# Side-chain changes in a minibinder against a HEPN domain protein

The target was a HEPN domain protein from Acetobacteraceae.

Target sequence: MSAEAECADQWEALARDELESAQAMLAARKWKNAYQHAGIAVECALKCKIMRVSGMNQWPERAESRDLYTHDLEDLLAICGLEDTINDDLLSDHPSLYAQAWLIIKDWNINMRYHVPGAFPQAMAESAVEAIDVMGLVTWLLQ

Starting binder sequence: MTIEELEEIIEELFEQLREADKKSKEYAPRWRDNGMDPDSEDLKMYEYYSRLQRVLVDQRVEYHAKLKEEKAKQ

Backbone model:
Amino acid sequence: MSAEAECADQWEALARDELESAQAMLAARKWKNAYQHAGIAVECALKCKIMRVSGMNQWPERAESRDLYTHDLEDLLAICGLEDTINDDLLSDHPSLYAQAWLIIKDWNINMRYHVPGAFPQAMAESAVEAIDVMGLVTWLLQ
Amino acid sequence: MTIEELEEIIEELFEQLREADKKSKEYAPRWRDNGMDPDSEDLKMYEYYSRLQRVLVDQRVEYHAKLKEEKAKQ
């Protein structure tokens, strides 16, 4: 029995909860925390997408699928098969907002959570939350 | 501008986008390791190349529109 997410709907619930946390941290002017929650929201949405695209009914144990236990957003995008979709969209004559949002968040790193909060740029936090929310990246991934 | 000239610009902007992506990936891990100093050269370089990617995407949209208009004349 695990308290961790097991199915696609649970990964979706986590993604939405992290997005709400990112918005709350942004409103509280906690820039690093907002940025970290934004990245975690995308990670959870990508794991949700992996399950839905593959038809997976249960999140595998770490020993069964080590590659799924990553925080690297670009690796997760590739695993859910969306890498070419995003790249082709960005190179098209009318790139979607969610493809452009990907450019903002793709270099997110989980280890930023250990950095001193007062030094983190406000503009980066604002852009990350805009990317996952207003520009529609999380919604697009959860479809 | 000619169709050929517009196509060359669009291709050059793609190569610049590839290079900007490569640079942002070079500097992203470095700014993590520098403890978030707002005067950090690595942070400044990361922010520059991250923004440049957005600018290059917008420029390609603009030139694609010009290319479409020029093709419609023929």

All structures and binding outcomes described here were predicted by computation, not measured in a laboratory.

## Step 1: Phe14Lys and Arg54Phe

The binder bearing Phe14Lys and Arg54Phe was predicted to stick to the target less well than the parent sequence, here the starting design. Binder Phe14, on helix 1, had rested against target Leu91, and Arg54, on helix 2, against target Ile104. The variant could not be placed reliably. A charge beside leucine may have been unfavorable, but neither mutation was isolated. Both were dropped.

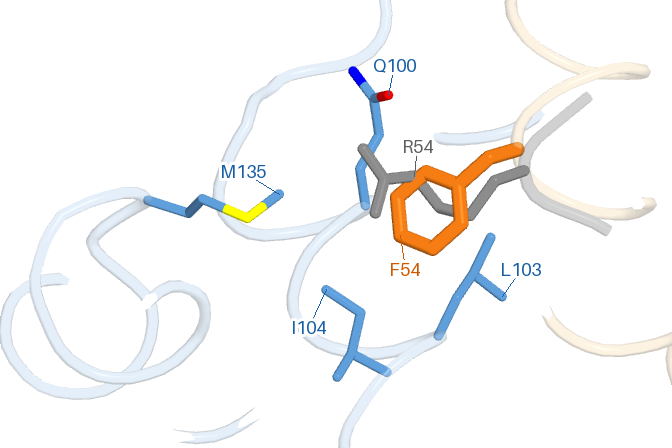
Arg54Phe, with the old side chain gray, the new one orange, and target Gln100, Leu103, Ile104 and Met135 blue. Throughout, dashed lines are the polar contacts of just the one model drawn; a bond that most other predictions lack is treated as absent in the text.

## Step 2: Gln53Tyr

With Gln53Tyr, the binder was expected to bind far less readily than the parent sequence. Binder Gln53, on helix 2, had only grazed target Leu103 and Lys106. No dependable structure emerged for the variant, so crowding by the larger ring was only a possible explanation. Glutamine stayed.

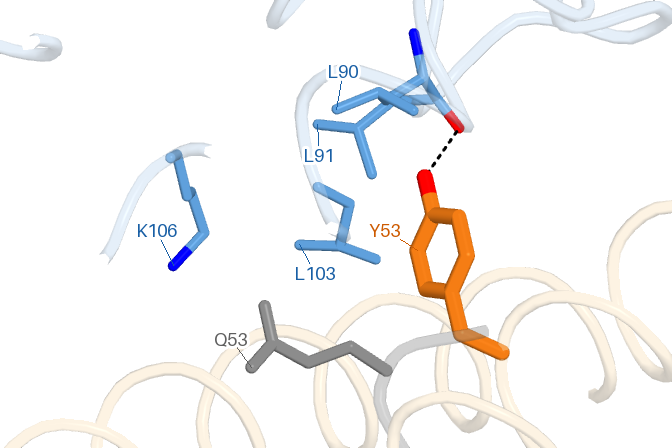
Gln53Tyr beside target Leu90, Leu91, Leu103 and Lys106.

## Step 3: Asp33Tyr and Ser50Met

What Asp33Tyr and Ser50Met did was sharply reduce predicted binding. Binder Asp33, on helix 1, had brushed target His115, while Ser50, on helix 2, just reached target Leu103. Both replacements were bulkier and may not have fitted, but the variant's placement was too uncertain to tell. Neither was kept.

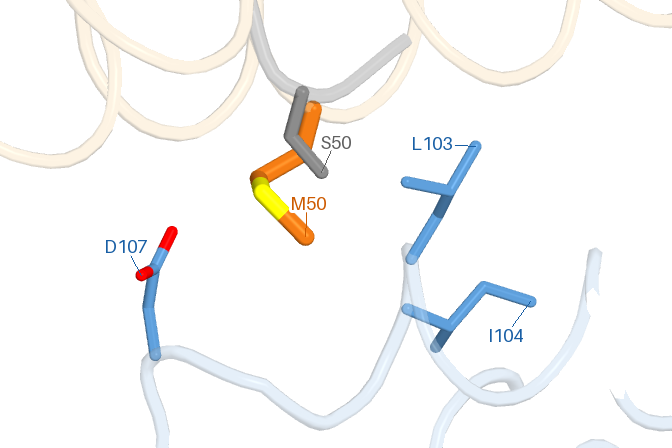
Ser50Met with target Leu103, Ile104 and Asp107.

## Step 4: Arg54Phe and Arg60Ile

Arg54Phe with Arg60Ile was predicted to be a major setback. On binder helix 2, Arg54 had touched target Ile104, and Arg60 had lain against target Leu91 and hydrogen-bonded to its backbone. The pair exchanged two positive side chains for hydrophobic ones, and no trustworthy complex resulted. Arg54Phe had now appeared in two losing variants, though never alone. The parent sequence stood.

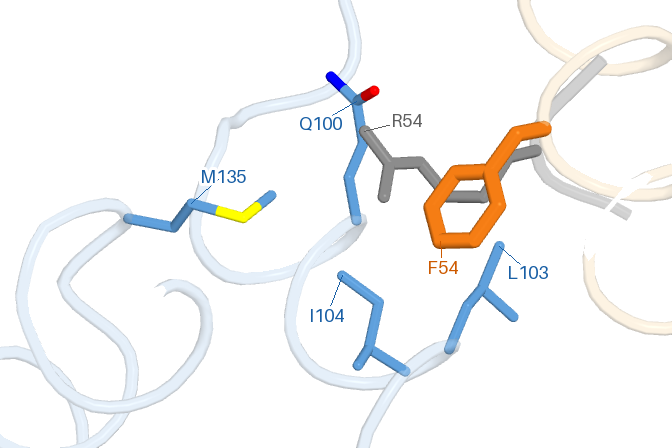
Arg54Phe laid onto the parent's pose, near target Gln100, Leu103, Ile104 and Met135.

## Step 5: Arg54His and Val61Lys

Arg54His with Val61Lys was a loss for computed binding, and was set aside. Binder Arg54 had met target Ile104, and Val61, farther along helix 2, had met target Pro95. Histidine lacks arginine's reach, and lysine brings charge to a nonpolar contact. Either could have mattered, but the models gave no firm arrangement to inspect.

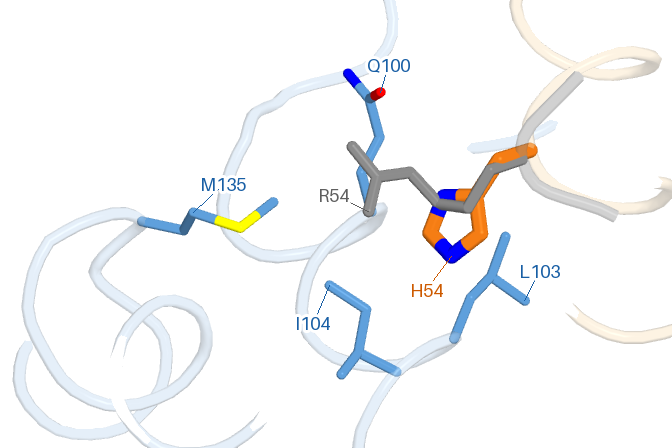
Arg54His beside target Gln100, Leu103, Ile104 and Met135.

## Step 6: Asp33Glu and Val57Lys

The binder bearing Asp33Glu and Val57Lys was predicted to hold the target far less well than the parent sequence. Binder Asp33 had scarcely reached target His115, whereas Val57, on helix 2, had sat against target Pro95. Charging that nonpolar contact was the more drastic chemical change, but with paired mutations and no reliable structure, the cause remained open. Both were discarded.

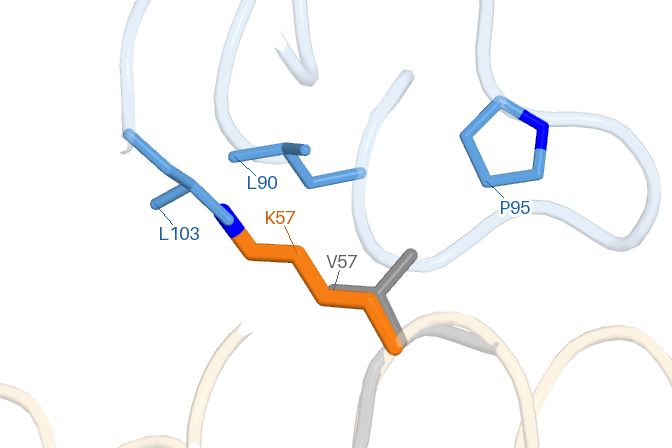
Val57Lys laid onto the parent's pose, with target Leu90, Pro95 and Leu103.

## Step 7: Leu17Lys and Asp21Gly

Carrying Leu17Lys and Asp21Gly, the binder was expected to bind much less readily. On its helix 1, Leu17 had lightly touched target Leu91, and Asp21 had formed a salt bridge with target Lys106 while lying near the like-charged target Glu74. Glycine cannot form that bridge and tends to loosen helices, and lysine suits a leucine neighbor poorly. These remained inferences, since the variant found no convincing position. The parent sequence was retained.

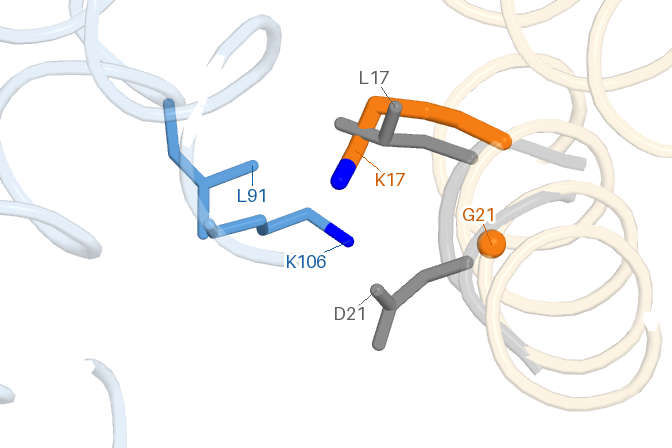
Asp21Gly and Leu17Lys laid onto the parent's pose, with target Leu91 and Lys106.

## Step 8: Ala28Phe and Arg32Met

What Ala28Phe and Arg32Met did was greatly boost predicted binding. On binder helix 1, Ala28 had hardly reached target Asp107, but Phe28 nestled against target Tyr35, Asp107, Trp108, Asn109 and Met124. Binder Met32 preserved arginine's contacts with target Asn109 and Met112 and its backbone hydrogen bond to His115, and added target Asn111.

Elsewhere, binder Ser24 gained a hydrogen bond to target Lys106 and binder Met36 reached target Lys32, while binder Trp31 lost target Met112. The new ring plausibly filled space that alanine had left empty, although this step alone could not divide the credit. Both mutations entered the parent sequence.

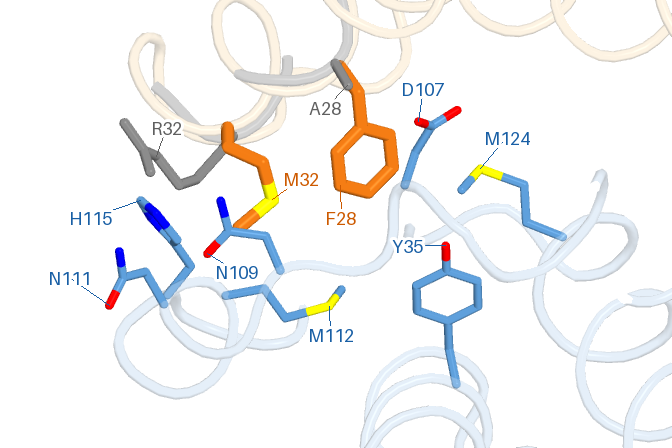
Arg32Met and Ala28Phe among target Tyr35, Asp107, Asn109, Asn111, Met112, His115 and Met124.

## Step 9: Arg18Leu and Arg60Ile

Arg18Leu with Arg60Ile was predicted to be an improvement, and both were carried forward. Binder position 18, on helix 1, made no lasting target contact before or after. Binder Ile60 lay against target Leu91 without arginine's hydrogen bond. Binder Phe14, Leu17 and Asp21 gained packing against target Asn87, Leu90 and Lys106, respectively, while binder Arg54 lost target Leu103.

A compact hydrophobic residue may have suited this leucine patch. Arg60Ile had also been present in step 4, suggesting that the loss there depended on Arg54Phe or on the earlier background.

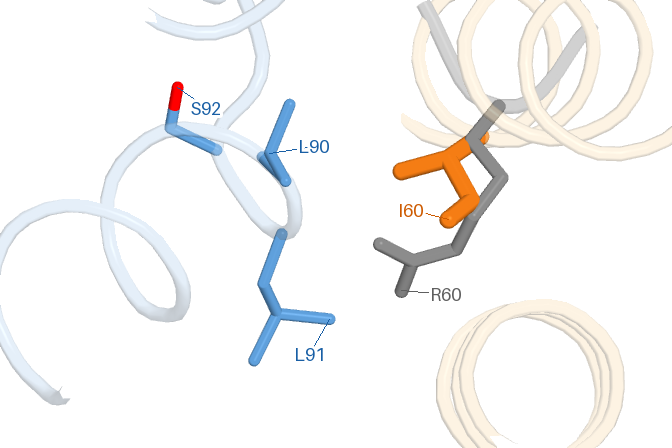
Arg60Ile beside target Leu90, Leu91 and Ser92.

## Step 10: Met32Val

Met32Val was a gain for computed binding and joined the parent sequence. Binder Val32 kept methionine's contacts with target Asn111 and Met112 but gave up Asn109. It also made the backbone hydrogen bond to target His115, seen earlier but absent from the immediate parent's model. The shorter side chain may have let the backbone settle more favorably.

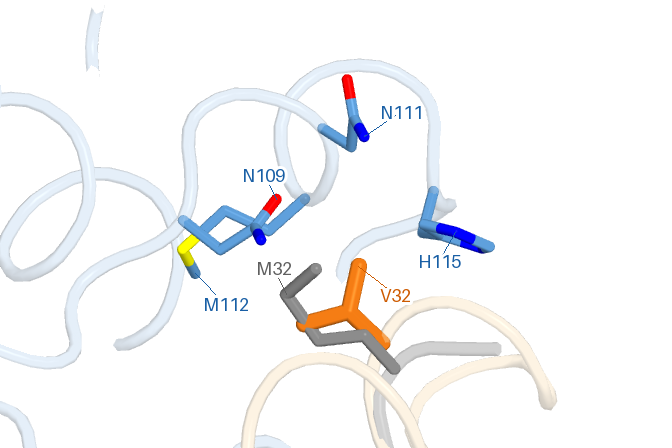
Met32Val with target Asn109, Asn111, Met112 and His115.

## Step 11: Ile60His

The binder bearing Ile60His was predicted to stick far less well than the parent sequence. Binder His60 still touched target Leu91, but binder Phe14 and Leu17 lost target Asn87 and Leu90. Binder His64 traded its hydrogen bond to the target's Leu91 backbone for one to Asp93, and binder Arg54 regained target Ile104. A more polar ring probably fitted the leucine patch less well and disturbed its neighbors. Isoleucine stayed.

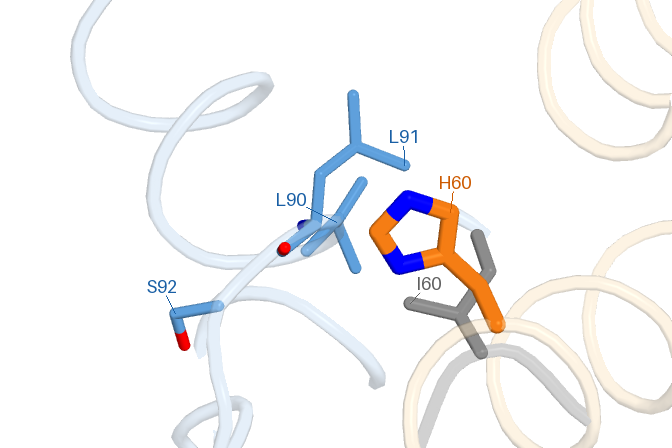
Ile60His beside target Leu90, Leu91 and Ser92.

## Step 12: Glu26Lys and His64Lys

With Glu26Lys and His64Lys, the binder was expected to bind far less readily. Its position 26, on helix 1, had no stable target contact either way. On helix 2, Lys64 kept histidine's hydrogen bond to the target's Leu91 backbone but no longer lay against Ser92 and Asp93. Binder Phe14 and Leu17 again lost target Asn87 and Leu90, and binder Lys25 lost its salt bridge to target Asp72. The missing ring or the added positive charge could have contributed. Neither mutation was kept.

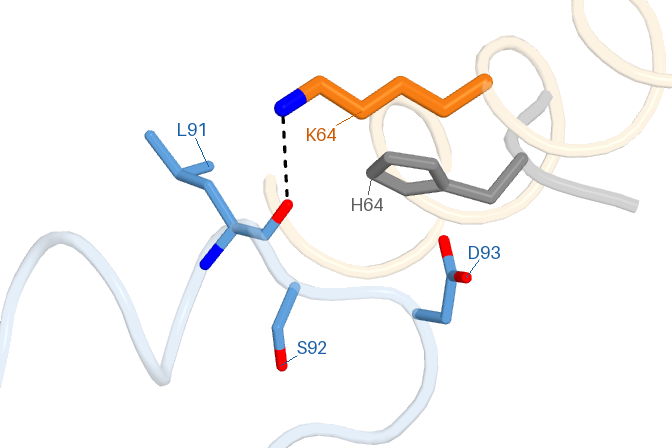
His64Lys with target Leu91, Ser92 and Asp93.

## Step 13: Asp21Met and Leu43Phe

The effect of Asp21Met and Leu43Phe was to strengthen predicted binding. Binder Asp21 had formed a salt bridge with target Lys106, but sat near the target's acidic Glu74 and Asp107. Met21 instead lay against target Leu103 and Lys106, with a backbone hydrogen bond to the latter. On binder helix 2, Phe43 settled onto target Pro121 and Met124, which leucine had only skimmed.

Binder Phe14 also reached target Leu90, and binder Lys25 gained a backbone hydrogen bond to target Asp107, while binder Gln53 lost its hydrogen bond to target Lys106. Less repulsion and fuller packing may together have outweighed the lost bridge. Both mutations passed into the parent sequence.

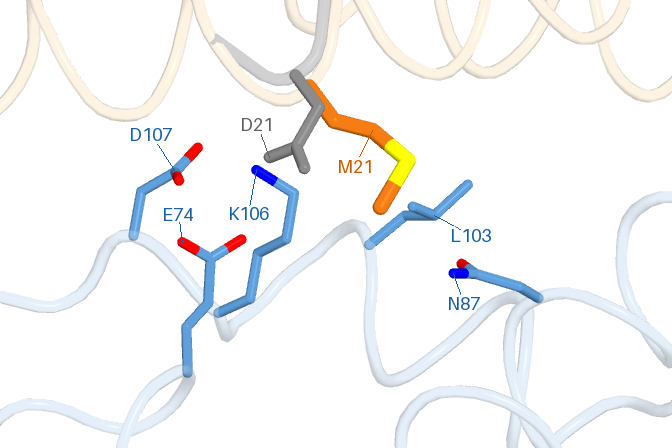
Asp21Met among target Glu74, Asn87, Leu103, Lys106 and Asp107.

## Step 14: Lys25Phe and His64Asn

Lys25Phe with His64Asn was predicted to be a severe setback, and the binder adopted a different pose. Binder Lys25 had formed salt bridges with target Asp72 and Glu74, whereas Phe25 kept only packing against target Asp107. Binder Asn64 met target Leu97 instead of Leu91, Ser92 and Asp93. Losing the charge pairing was a plausible cause, but both sites had changed. The pair was rejected.

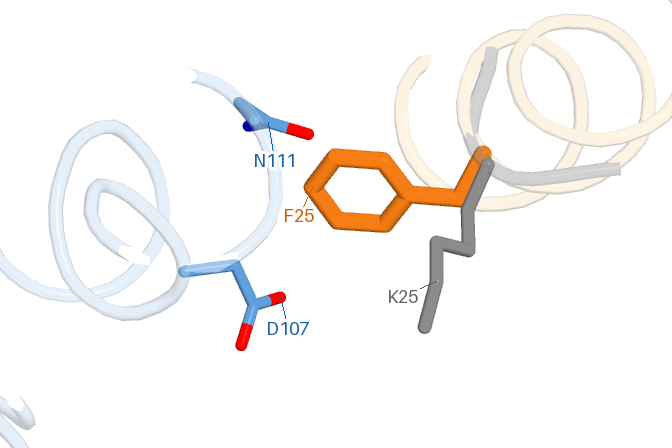
Lys25Phe with target Asp107 and Asn111, the old binder laid onto the new pose.

## Step 15: Ser24Tyr and Val61Trp

Ser24Tyr with Val61Trp was a large loss for computed binding. Binder Ser24, on helix 1, had hydrogen-bonded to target Lys106 and Asp107, and binder Val61 had rested on target Pro95. Large aromatic rings may have overfilled either site, though no reliable complex was available to show it. The parent sequence remained unchanged.

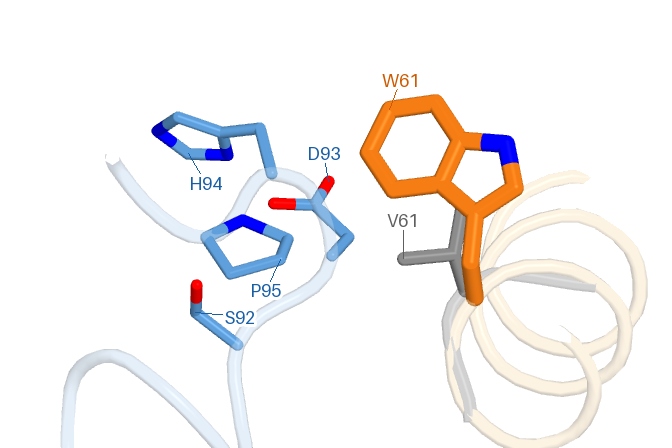
Val61Trp laid onto the parent's pose, with target Ser92, Asp93, His94 and Pro95.

## Step 16: Phe28Ala

The binder bearing Phe28Ala was predicted to hold the target far more weakly than the parent sequence. Its ring had contacted target Tyr35, Asp107, Trp108 and Asn109, while alanine made no persistent contact. Binder Pro38 and Lys68 also lost target Ala119 and Asp93. This reversal isolated one mutation from step 8 and supported the reading of Phe28 as an anchor. Phenylalanine stayed.

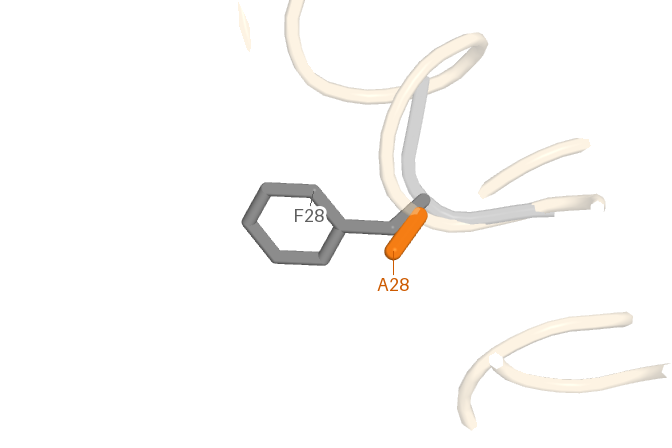
Phe28Ala, the old binder laid onto the new pose, with no target residue near enough to draw.

## Step 17: Ser24Thr and His64Phe

Carrying Ser24Thr and His64Phe, the binder was expected to bind much less readily. Neither new residue held a steady contact, so Ser24's hydrogen bonds to target Lys106 and Asp107 vanished, along with His64's contacts with target Leu91, Ser92 and Asp93. Binder Phe14 and Leu17 lost packing too. Threonine adds a branch and phenylalanine lacks histidine's ring nitrogens, so either could have spoiled a precise polar fit. Both were dropped.

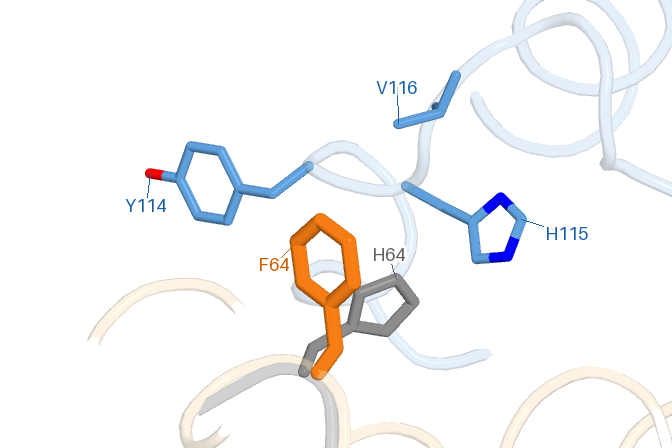
His64Phe with target Tyr114, His115 and Val116, the old binder laid onto the new pose.

## Step 18: Met21Tyr and Ser24Lys

What Met21Tyr and Ser24Lys did was greatly reduce predicted binding. Binder Met21 and Ser24 had together engaged target Leu103, Lys106 and Asp107. A rigid ring and a long positive side chain might have crowded this site or repelled target Lys106, but the variant could not be positioned with confidence. Neither was adopted.

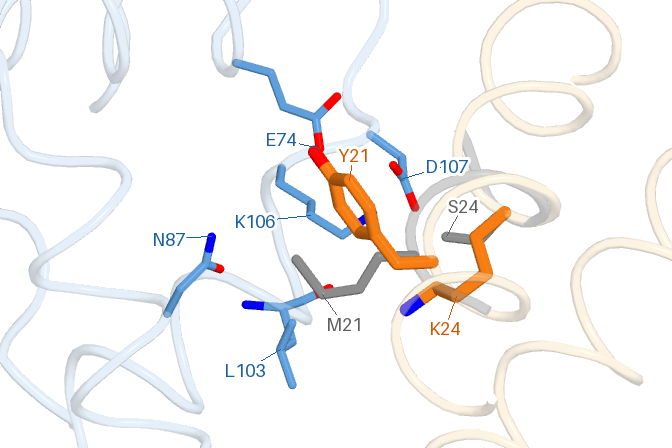
Met21Tyr and Ser24Lys laid onto the parent's pose, with target Glu74, Asn87, Leu103, Lys106 and Asp107.

## What this target wants from a binder

The best design came from step 13. It carried Arg18Leu, Asp21Met, Ala28Phe, Arg32Val, Leu43Phe and Arg60Ile, had a confidently modelled interface, and was predicted to bind far better than the start.

Final binder sequence: MTIEELEEIIEELFEQLLEAMKKSKEYFPRWVDNGMDPDSEDFKMYEYYSRLQRVLVDQIVEYHAKLKEEKAKQ

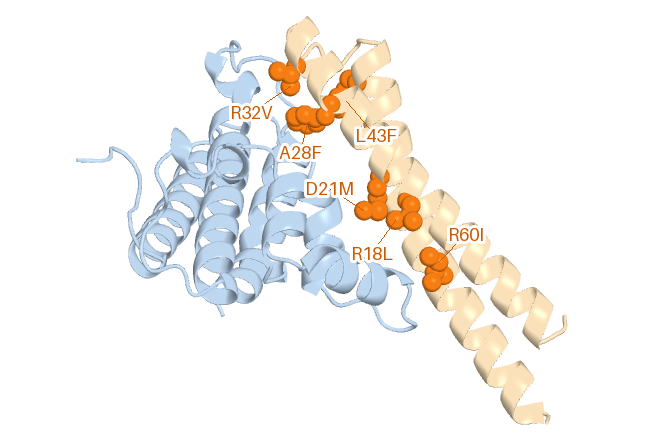
The final complex, with the target pale blue, the binder pale orange and side chains that differ from the start as orange spheres.

On binder helix 1, the predictions favored an aromatic anchor, Phe28, against target Tyr35 and Asp107 to Asn109, and a compact Val32 beside target Asn111 and Met112. They also favored designs with flexible, nonpolar Met21 against target Leu103 and Lys106, small Ser24 bonding to target Lys106 and Asp107, and positive Lys25 facing target Asp72 and Glu74.

Hydrophobic side chains carried much of the remaining modelled interface. Binder Phe14, Leu17 and Ile60 covered target Leu90 and Leu91, binder Trp31 and Phe43 covered target Pro121 and Met124, and binder Val57 and Val61 met target Pro95. Binder His64 supplied both packing and a hydrogen bond along target Leu91 to Asp93.

Among single mutations, the predictions argued against alanine at binder position 28, tyrosine at 53 and histidine at 60. Less certainly, because the mutations came in pairs, they disfavored placing lysine on the nonpolar patches, enlarging Ser24, and replacing Lys25, Arg54 or His64.